# Interface edits in a minibinder against shikimate kinase

The target is bacterial shikimate kinase, which phosphorylates shikimate in the pathway leading to aromatic amino acids. The site spans several helices and adjoining loops, with both nonpolar and charged side chains.

Target sequence: MANNIFLIGFSGSGKSSVGKKLAKYLNYNFLDTDRIIEKTTSLSIDETISTKGEKEFRNIETQVLSKIDFSQNNVISTGGGLPTEKDNIRIMKSNGSIIWLKASIDSIYDRLKNSKEIRPLIGNHIEKENIESLYNSRQSVYNIADVSIDTDNKNLDEITKELINKNER

Starting sequence of the 85-residue minibinder: SNREPAKLLLKLAKAFKKARKQKDKLFAVFLMEVVVFLLPSEPELDQIHRKFQVLRGAVRSEKSEEEIQETANEFIEAIKNYLAQ

Modelled complex:
């Protein structure tokens, strides 16, 4: 039976980078659903949503996911909103293991290279706390994962090694 | 309600317009994305979703500062129109 690994998580959680490294280590194919959508539509993700709307984008996303050849070994990086659709959850659970790459908003902030121009823009502690609260509530869509990896304070190699160890279980 | 996240988004969008460097623009877009993702896909919010994607696309494609500022203004107007209802 082929092994398929789906990586879920919000933008900036490292899905593509970790996924590529994991696929290379396992000698699996690496797929990124957003890149497949862009190839299929000849539009960027942003152009697809802005021109076709979010409902149609979600339909395209499900179509792309459903057409992946799960008879091969794949590591599949998914778009951050992909797990909001029940059909996508069903496809993933039916075809492989779902791994959530968890990151705190502070960890994502550090990875995006905080600058002096940006920190003053969010200097109001109330706005930072509001953004953190919203971010944390959004993370609940990823609770459907089989396994989660905390990525805070870990480099790419450490995250990948942890994934390899959990996949062997 | 969606009004408080929309007010926060308006503040972030106005702050975004002050960013000059690409990395600062990208981080501000990330913060706005956090808020936009929690807005439901409802007709009254459709213009906020669409205009955000145009703005994010302009920043990621490194469009001219004039085009980026224009898309930011359109995004801000979509938010203001929602809040005026």
């Amino acid at each position: 039976m082929a092994n398929n690994i789906f990586l879920i998580g919000f933008s900036g959680s490292g899905k593509s980078s970790v996924g590529k490294k994991l696929a290379k280590y396992l000698n699996y194919n690496f797929l990124d659903t957003d890149r497949i959508i862009e190839k299929t539509t000849s539009l960027s993700i942003d152009e697809t949503i802005s021109t076709k709307g979010e409902k149609e984008f979600r339909n395209i996303e499900t179509q792309v996911l459903s057409k992946i050849d799960f008879s091969q070994n794949n590591v599949i990086s998914t778009g951050g909103g992909l797990p909001t659709e029940k059909d996508n959850i069903r496809i993933m659970k039916s075809n492989g293991s779902i791994i959530w790459l968890k990151a705190s908003i502070d960890s994502i902030y550090d990875r995006l290279k905080n600058s002096k121009e940006i920190r003053p823009l969010i200097g109001n502690h109330i706005e930072k706390e509001n953004i953190e609260s919203l971010y944390n509530s959004r993370q609940s869509v990823y609770n459907i994962a089989d396994v989660s990896i905390d990525t805070d304070n870990k480099n790419l190699d450490e995250i990948t090694k942890e994934l390899i160890n959990k996949n062997e279980r | 309600s969606n009004r408080e996240p929309a007010k926060l988004l308006l503040k972030l969008a106005k702050a975004f317009k002050k960013a000059r460097k690409q990395k600062d623009k990208l981080f501000a877009v990330f913060l706005m994305e956090v808020v936009v993702f929690l807005l439901p896909s409802e007709p009254e919010l459709d213009q906020i979703h669409r205009k955000f994607q145009v703005l994010r696309g302009a920043v990621r494609s490194e469009k001219s500062e004039e085009e980026i500022q224009e898309t930011a203004n359109e995004f801000i107007e979509a938010i203001k129109n929602y809040l005026a209802q």

All structures and changes in binding described here are computed rather than measured. Each design is compared with the parent sequence, the best one up to that point, and its edits are carried forward only if it improves on that parent.

## Binder helices 2 and 3

It seems from the prediction that the R56E variant binds less strongly than the parent sequence. Binder Arg56, on helix 3, lies against target Asp46 and forms a salt bridge with it. Glutamate would bring two negative charges together, a plausible cause, although the variant cannot be placed reliably on the target.

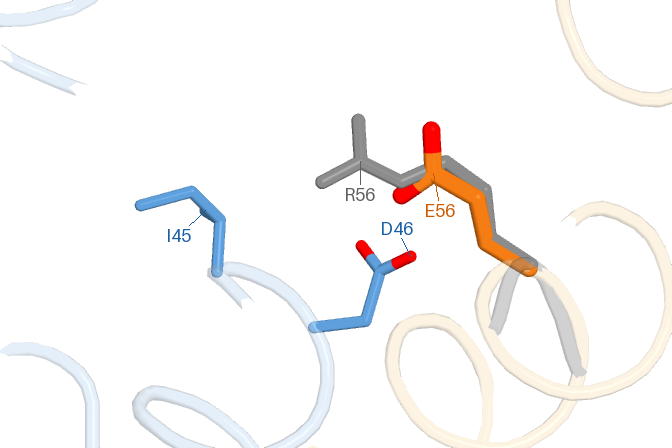
R56E is shown laid onto the parent's pose, with the old side chain gray, the new one orange, and target Ile45 and Asp46 blue. These views use one predicted model apiece and draw its polar contacts as dashes; the text follows the consensus of the predictions, so the two can differ.

The predicted result for L38R is a setback. Binder Leu38, on helix 2, rests against target Leu134 and Arg138. The variant's binding geometry is uncertain, but a positive charge probably suits neither the nonpolar neighbor nor the positive one.

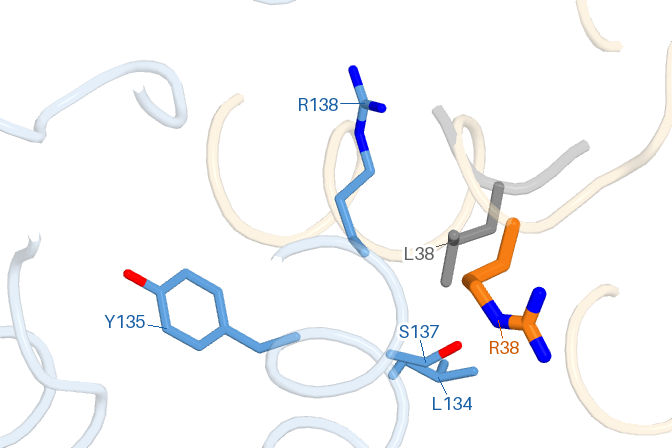
L38R is shown with target Leu134, Tyr135, Ser137 and Arg138.

After R60H, the binder is expected to match the parent sequence in affinity. Binder Arg60 forms a second salt bridge from helix 3 to target Asp46, whereas histidine makes no lasting contact. That bridge appears dispensable in this background, perhaps because binder Arg56 remains.

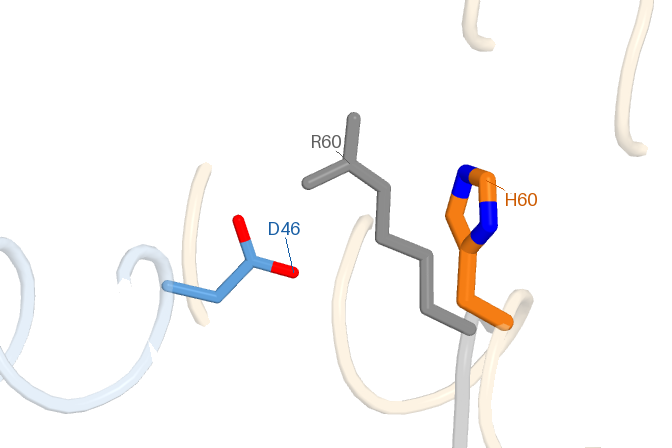
R60H is shown with target Asp46.

The V34A variant appears, as modelled, to bind more weakly than the parent sequence. Binder Val34 projects from helix 2 among target Phe10, Leu134 and Tyr135. Removing two methyl groups probably leaves this hydrophobic patch underfilled, though no dependable structure of the variant complex emerges.

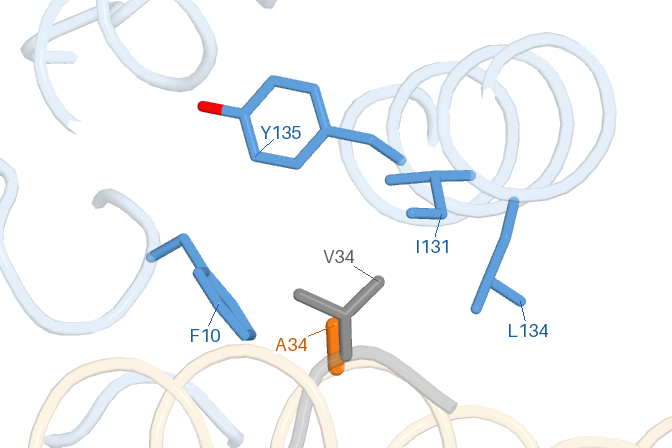
V34A is shown among target Phe10, Ile131, Leu134 and Tyr135.

For R60L, the prediction is a neutral change. Leucine only grazes target Asp46 and cannot form the salt bridge. Hydrogen bonds from binder Glu33 to target Ser11 and from the binder's Gly57 backbone to target Asp46 also disappear, while binder His49 gains packing against target Glu54. Again, this background tolerates losing the arginine.

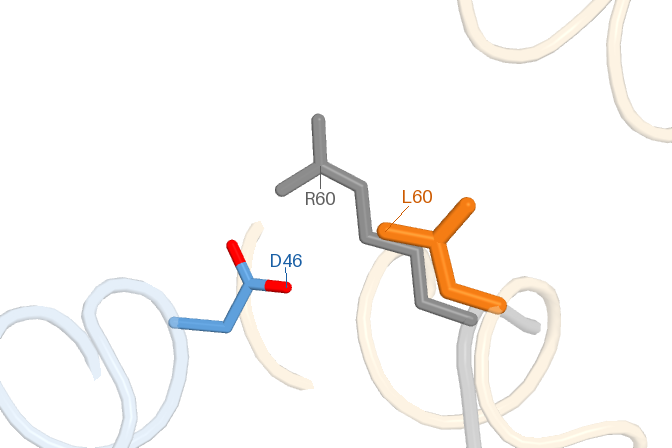
R60L is shown beside target Asp46.

After L38Y and R60Q together, the binder is predicted to gain affinity over the parent sequence. Binder Tyr38 meets target Leu134 and Arg138 as leucine does, while Gln60 gives up the salt bridge and scarcely reaches target Asp46. Binder Val34 adds contact with target Ile131, Phe37 gains a backbone hydrogen bond with target Arg138, and Gly57 loses its bond to target Asp46. The larger ring may seat helix 2 better, but this comparison alone cannot separate the edits. Both are carried forward.

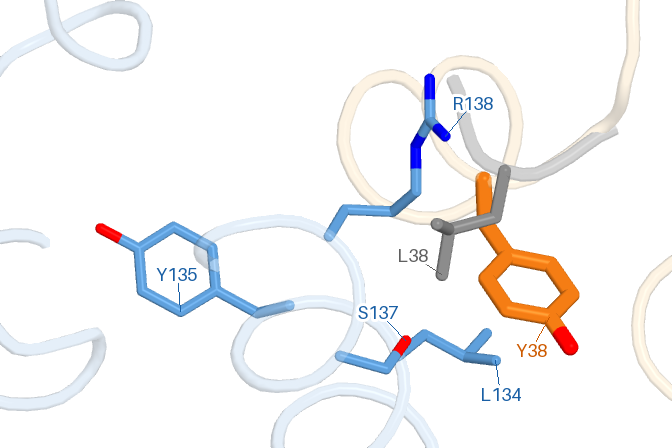
L38Y is shown with target Leu134, Tyr135, Ser137 and Arg138.

It seems from the model that the Q60R variant binds more strongly than the parent sequence. Restoring arginine restores the salt bridge to target Asp46, the likely source of the gain. The contacts do not explain why it matters here when its earlier removal is neutral. The edit is kept, leaving L38Y as the only difference from the start and so supporting a benefit from tyrosine itself.

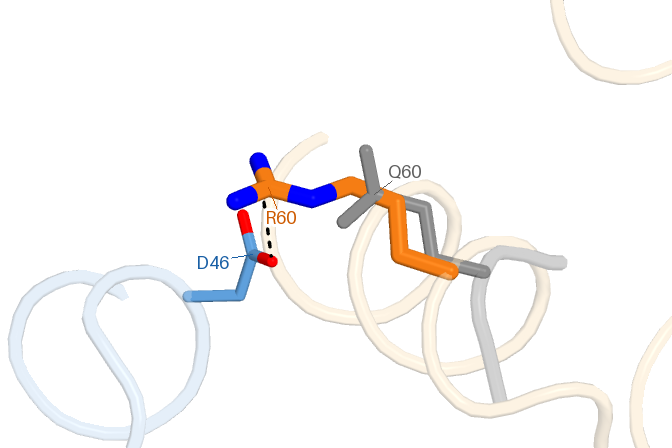
Q60R is shown with target Asp46.

## Binder helix 1, helix 2 and the connecting loop

The computed result for K11G with E33S is a setback. Binder Lys11, on helix 1, lies against target Ile126 in the parent, and glycine keeps no stable contact. On helix 2, serine loses the hydrogen bond from binder Glu33 to target Ser11 and most of the packing against target Phe10. Either loss could be responsible, as could glycine's low helix propensity.

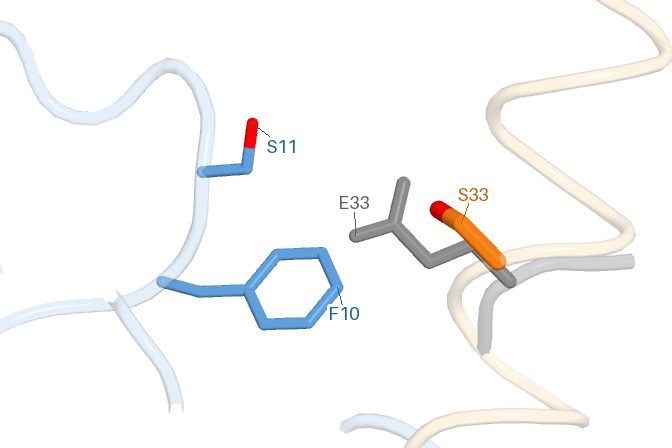
E33S is shown with target Phe10 and Ser11.

After L12V, predicted affinity is level with that of the parent sequence. Binder Leu12, on helix 1, contacts target Ile126 and Ile131, whereas the shorter valine only brushes the latter. New packing between binder Leu8 and target Asn130 may compensate.

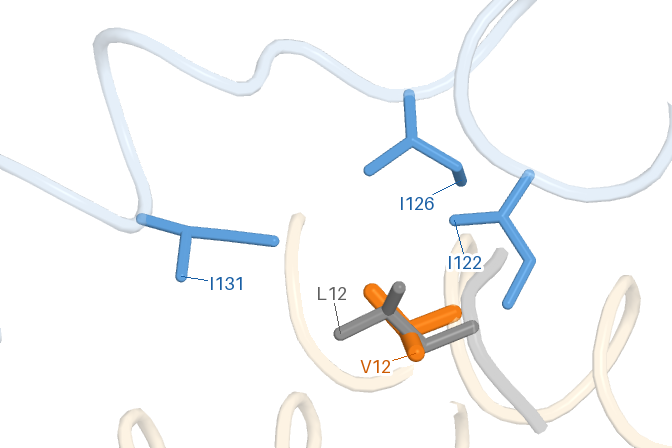
L12V is shown near target Ile122, Ile126 and Ile131.

The K21N variant seems, as computed, to bind about as strongly as the parent sequence. Either side chain at this binder loop position only skims target Glu117, suggesting that the charge contributes little. Nearby shifts, including a new backbone hydrogen bond between binder Arg20 and target Glu117, bring no net benefit.

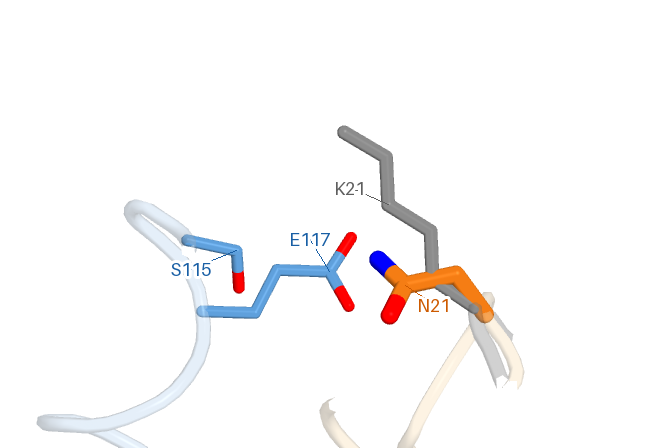
K21N is shown with target Ser115 and Glu117.

For Y38H, the prediction is a large setback. Histidine retains the contact of binder Tyr38 with target Leu134 but loses target Arg138. Binder Phe30 and Val34 also lose target Leu112 and Ile131, respectively, although other contacts form. The smaller, more polar ring may support the packing of helix 2 less well.

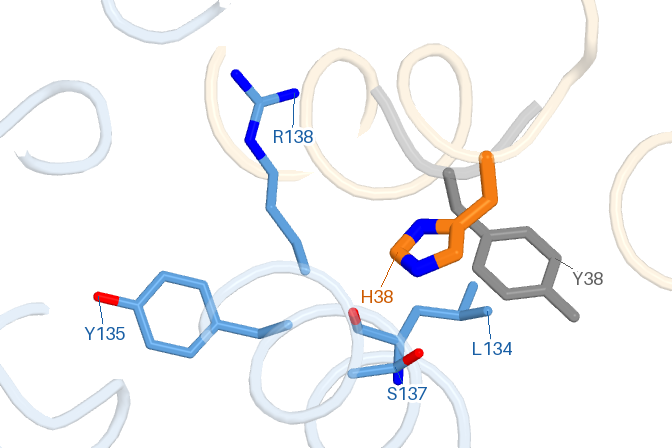
Y38H is shown with target Leu134, Tyr135, Ser137 and Arg138.

After V34A, now alongside binder Tyr38, the design is expected to lose affinity relative to the parent sequence. Valine fits against target Phe10, Ile131, Leu134 and Tyr135, while alanine loses Leu134 and hardly reaches the others. A loss in both backgrounds suggests that this patch needs more nonpolar volume than alanine supplies.

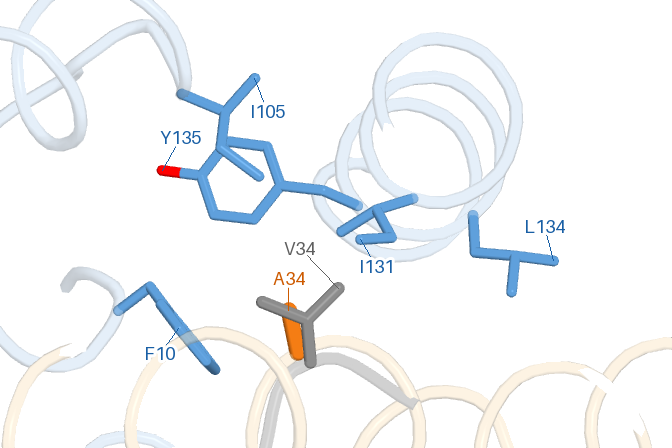
V34A is shown among target Phe10, Ile105, Ile131, Leu134 and Tyr135.

## The target segment from Asp46 to Glu54

It seems from the prediction that the Q53A variant binds more strongly than the parent sequence. On binder helix 3, alanine touches the same target residues as glutamine: Asp46, Ile49 and Ser50. It may help by favoring the helix and avoiding confinement of a flexible polar side chain. Binder Leu8, Lys11 and Leu12 gain contacts with target Asn130, Glu127 and Leu121, respectively, while Tyr38 loses its packing against target Arg138. The edit is carried forward.

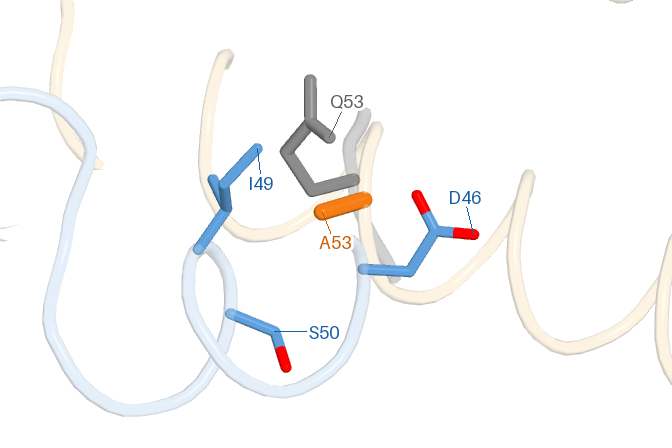
Q53A is shown with target Asp46, Ile49 and Ser50.

The modelled result for S41N is a neutral change. Binder Ser41, in the loop after helix 2, both touches and hydrogen-bonds to target Glu54. Asparagine keeps only the packing, so this hydrogen bond may offer little advantage over bonds to water.

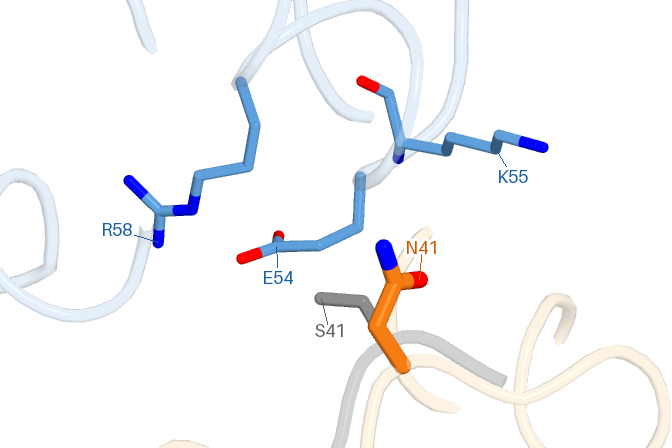
S41N is shown near target Glu54, Lys55 and Arg58.

## Binder contacts with the target's loops and flanking helices

After E33F and D46N, the binder is predicted to lose affinity relative to the parent sequence. Phenylalanine preserves the contact of binder Glu33 with target Phe10 but cannot hydrogen-bond to target Ser11. The binder's own Asp46, on helix 3, only grazes target Gly53 and Glu54, and asparagine holds no steady contact. The lost hydrogen bond is a plausible cause, but neither edit is tested alone.

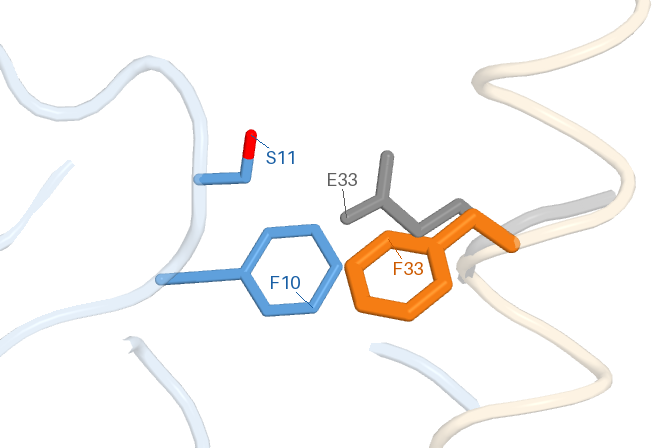
E33F is shown with target Phe10 and Ser11.

The R50S variant appears, in the model, to bind less strongly than the parent sequence. Binder Arg50 reaches from helix 3 to hydrogen-bond with the backbone of target Ser50, Thr51 and Lys52, and lies against target Ser50 and Gly53. Serine keeps only the bond to target Ser50, probably because it lacks arginine's reach and multiple donors.

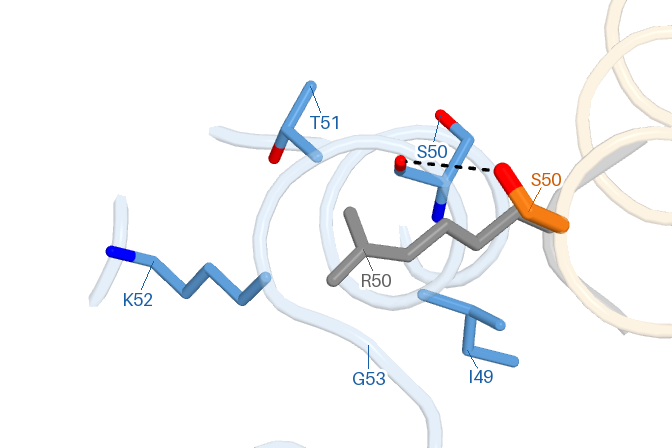
R50S is shown beside target Ile49 through Gly53.

For F37E with R50K, the computed result is a setback. Binder Phe37, on helix 2, nestles among target Phe10, Gly80, Gly81, Thr84, Arg138 and Val141. Glutamate gains salt bridges to target Arg58 and Arg138 but retains packing only with Phe10 and Arg138. Lysine keeps the packing of binder Arg50 without its hydrogen bonds. The new bridges apparently do not repay the combined losses, which cannot be apportioned between the edits.

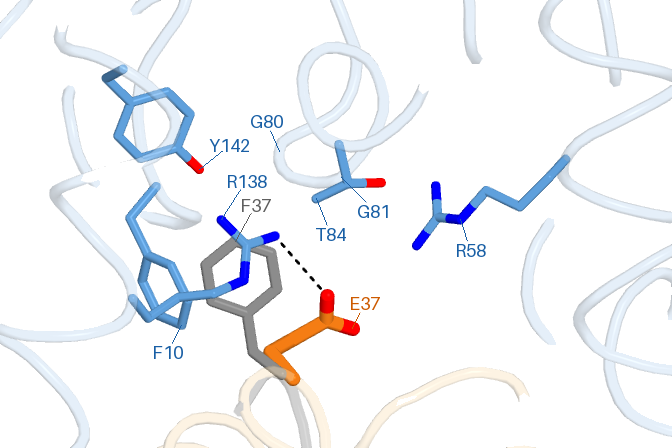
F37E is shown among target Phe10, Arg58, Gly80, Gly81, Thr84, Arg138 and Tyr142.

After L8I and A15M, both on helix 1, the binder is expected to have about the affinity of the parent sequence. Binder Ile8 keeps target Asn130 but loses Ile131, while Met15 adds target Ile122 to alanine's contact with Leu121. The edits may offset each other, or each may matter little.

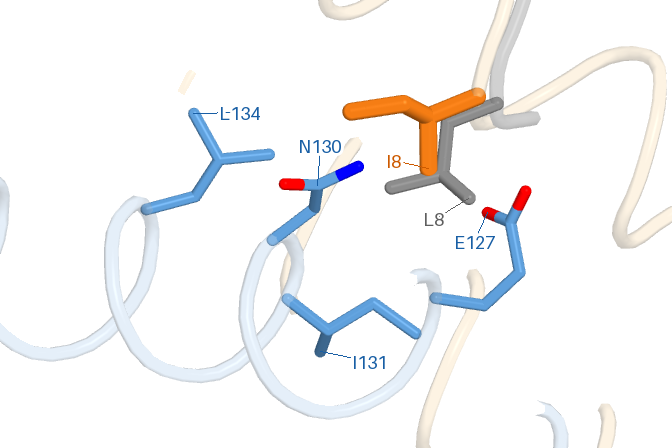
L8I is shown with target Glu127, Asn130, Ile131 and Leu134.

## The whole interface

The best design overall is the Q53A variant, which differs from the start by L38Y and Q53A. It is predicted to bind far better than the starting sequence, and its interface is modelled with confidence.

Final sequence: SNREPAKLLLKLAKAFKKARKQKDKLFAVFLMEVVVFYLPSEPELDQIHRKFAVLRGAVRSEKSEEEIQETANEFIEAIKNYLAQ

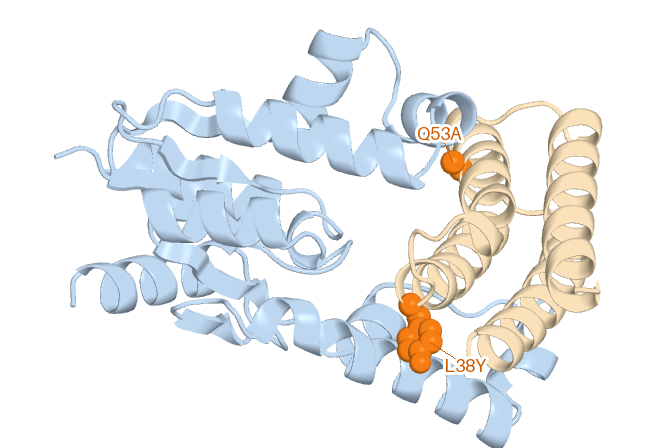
The final complex is shown with the target pale blue, the binder pale orange, and the side chains changed by L38Y and Q53A as orange spheres.

The predictions favor a largely hydrophobic face on binder helix 2, with Val34 against target Phe10 and Tyr135, and Tyr38 against target Leu134. They also support keeping the aromatic Phe37 and the hydrogen bond from Glu33 to target Ser11, although that evidence comes from paired edits. On helix 3, they favor a small Ala53 flanked by arginines: Arg50 for the target backbone, and Arg56 and, less consistently, Arg60 for target Asp46. Binder positions 8, 12, 15, 21 and 41 tolerate the substitutions tried. The changes to avoid, by these predictions, are shrinking Val34 or Arg50, placing arginine or histidine at binder position 38, and setting a negative charge at position 56, opposite target Asp46.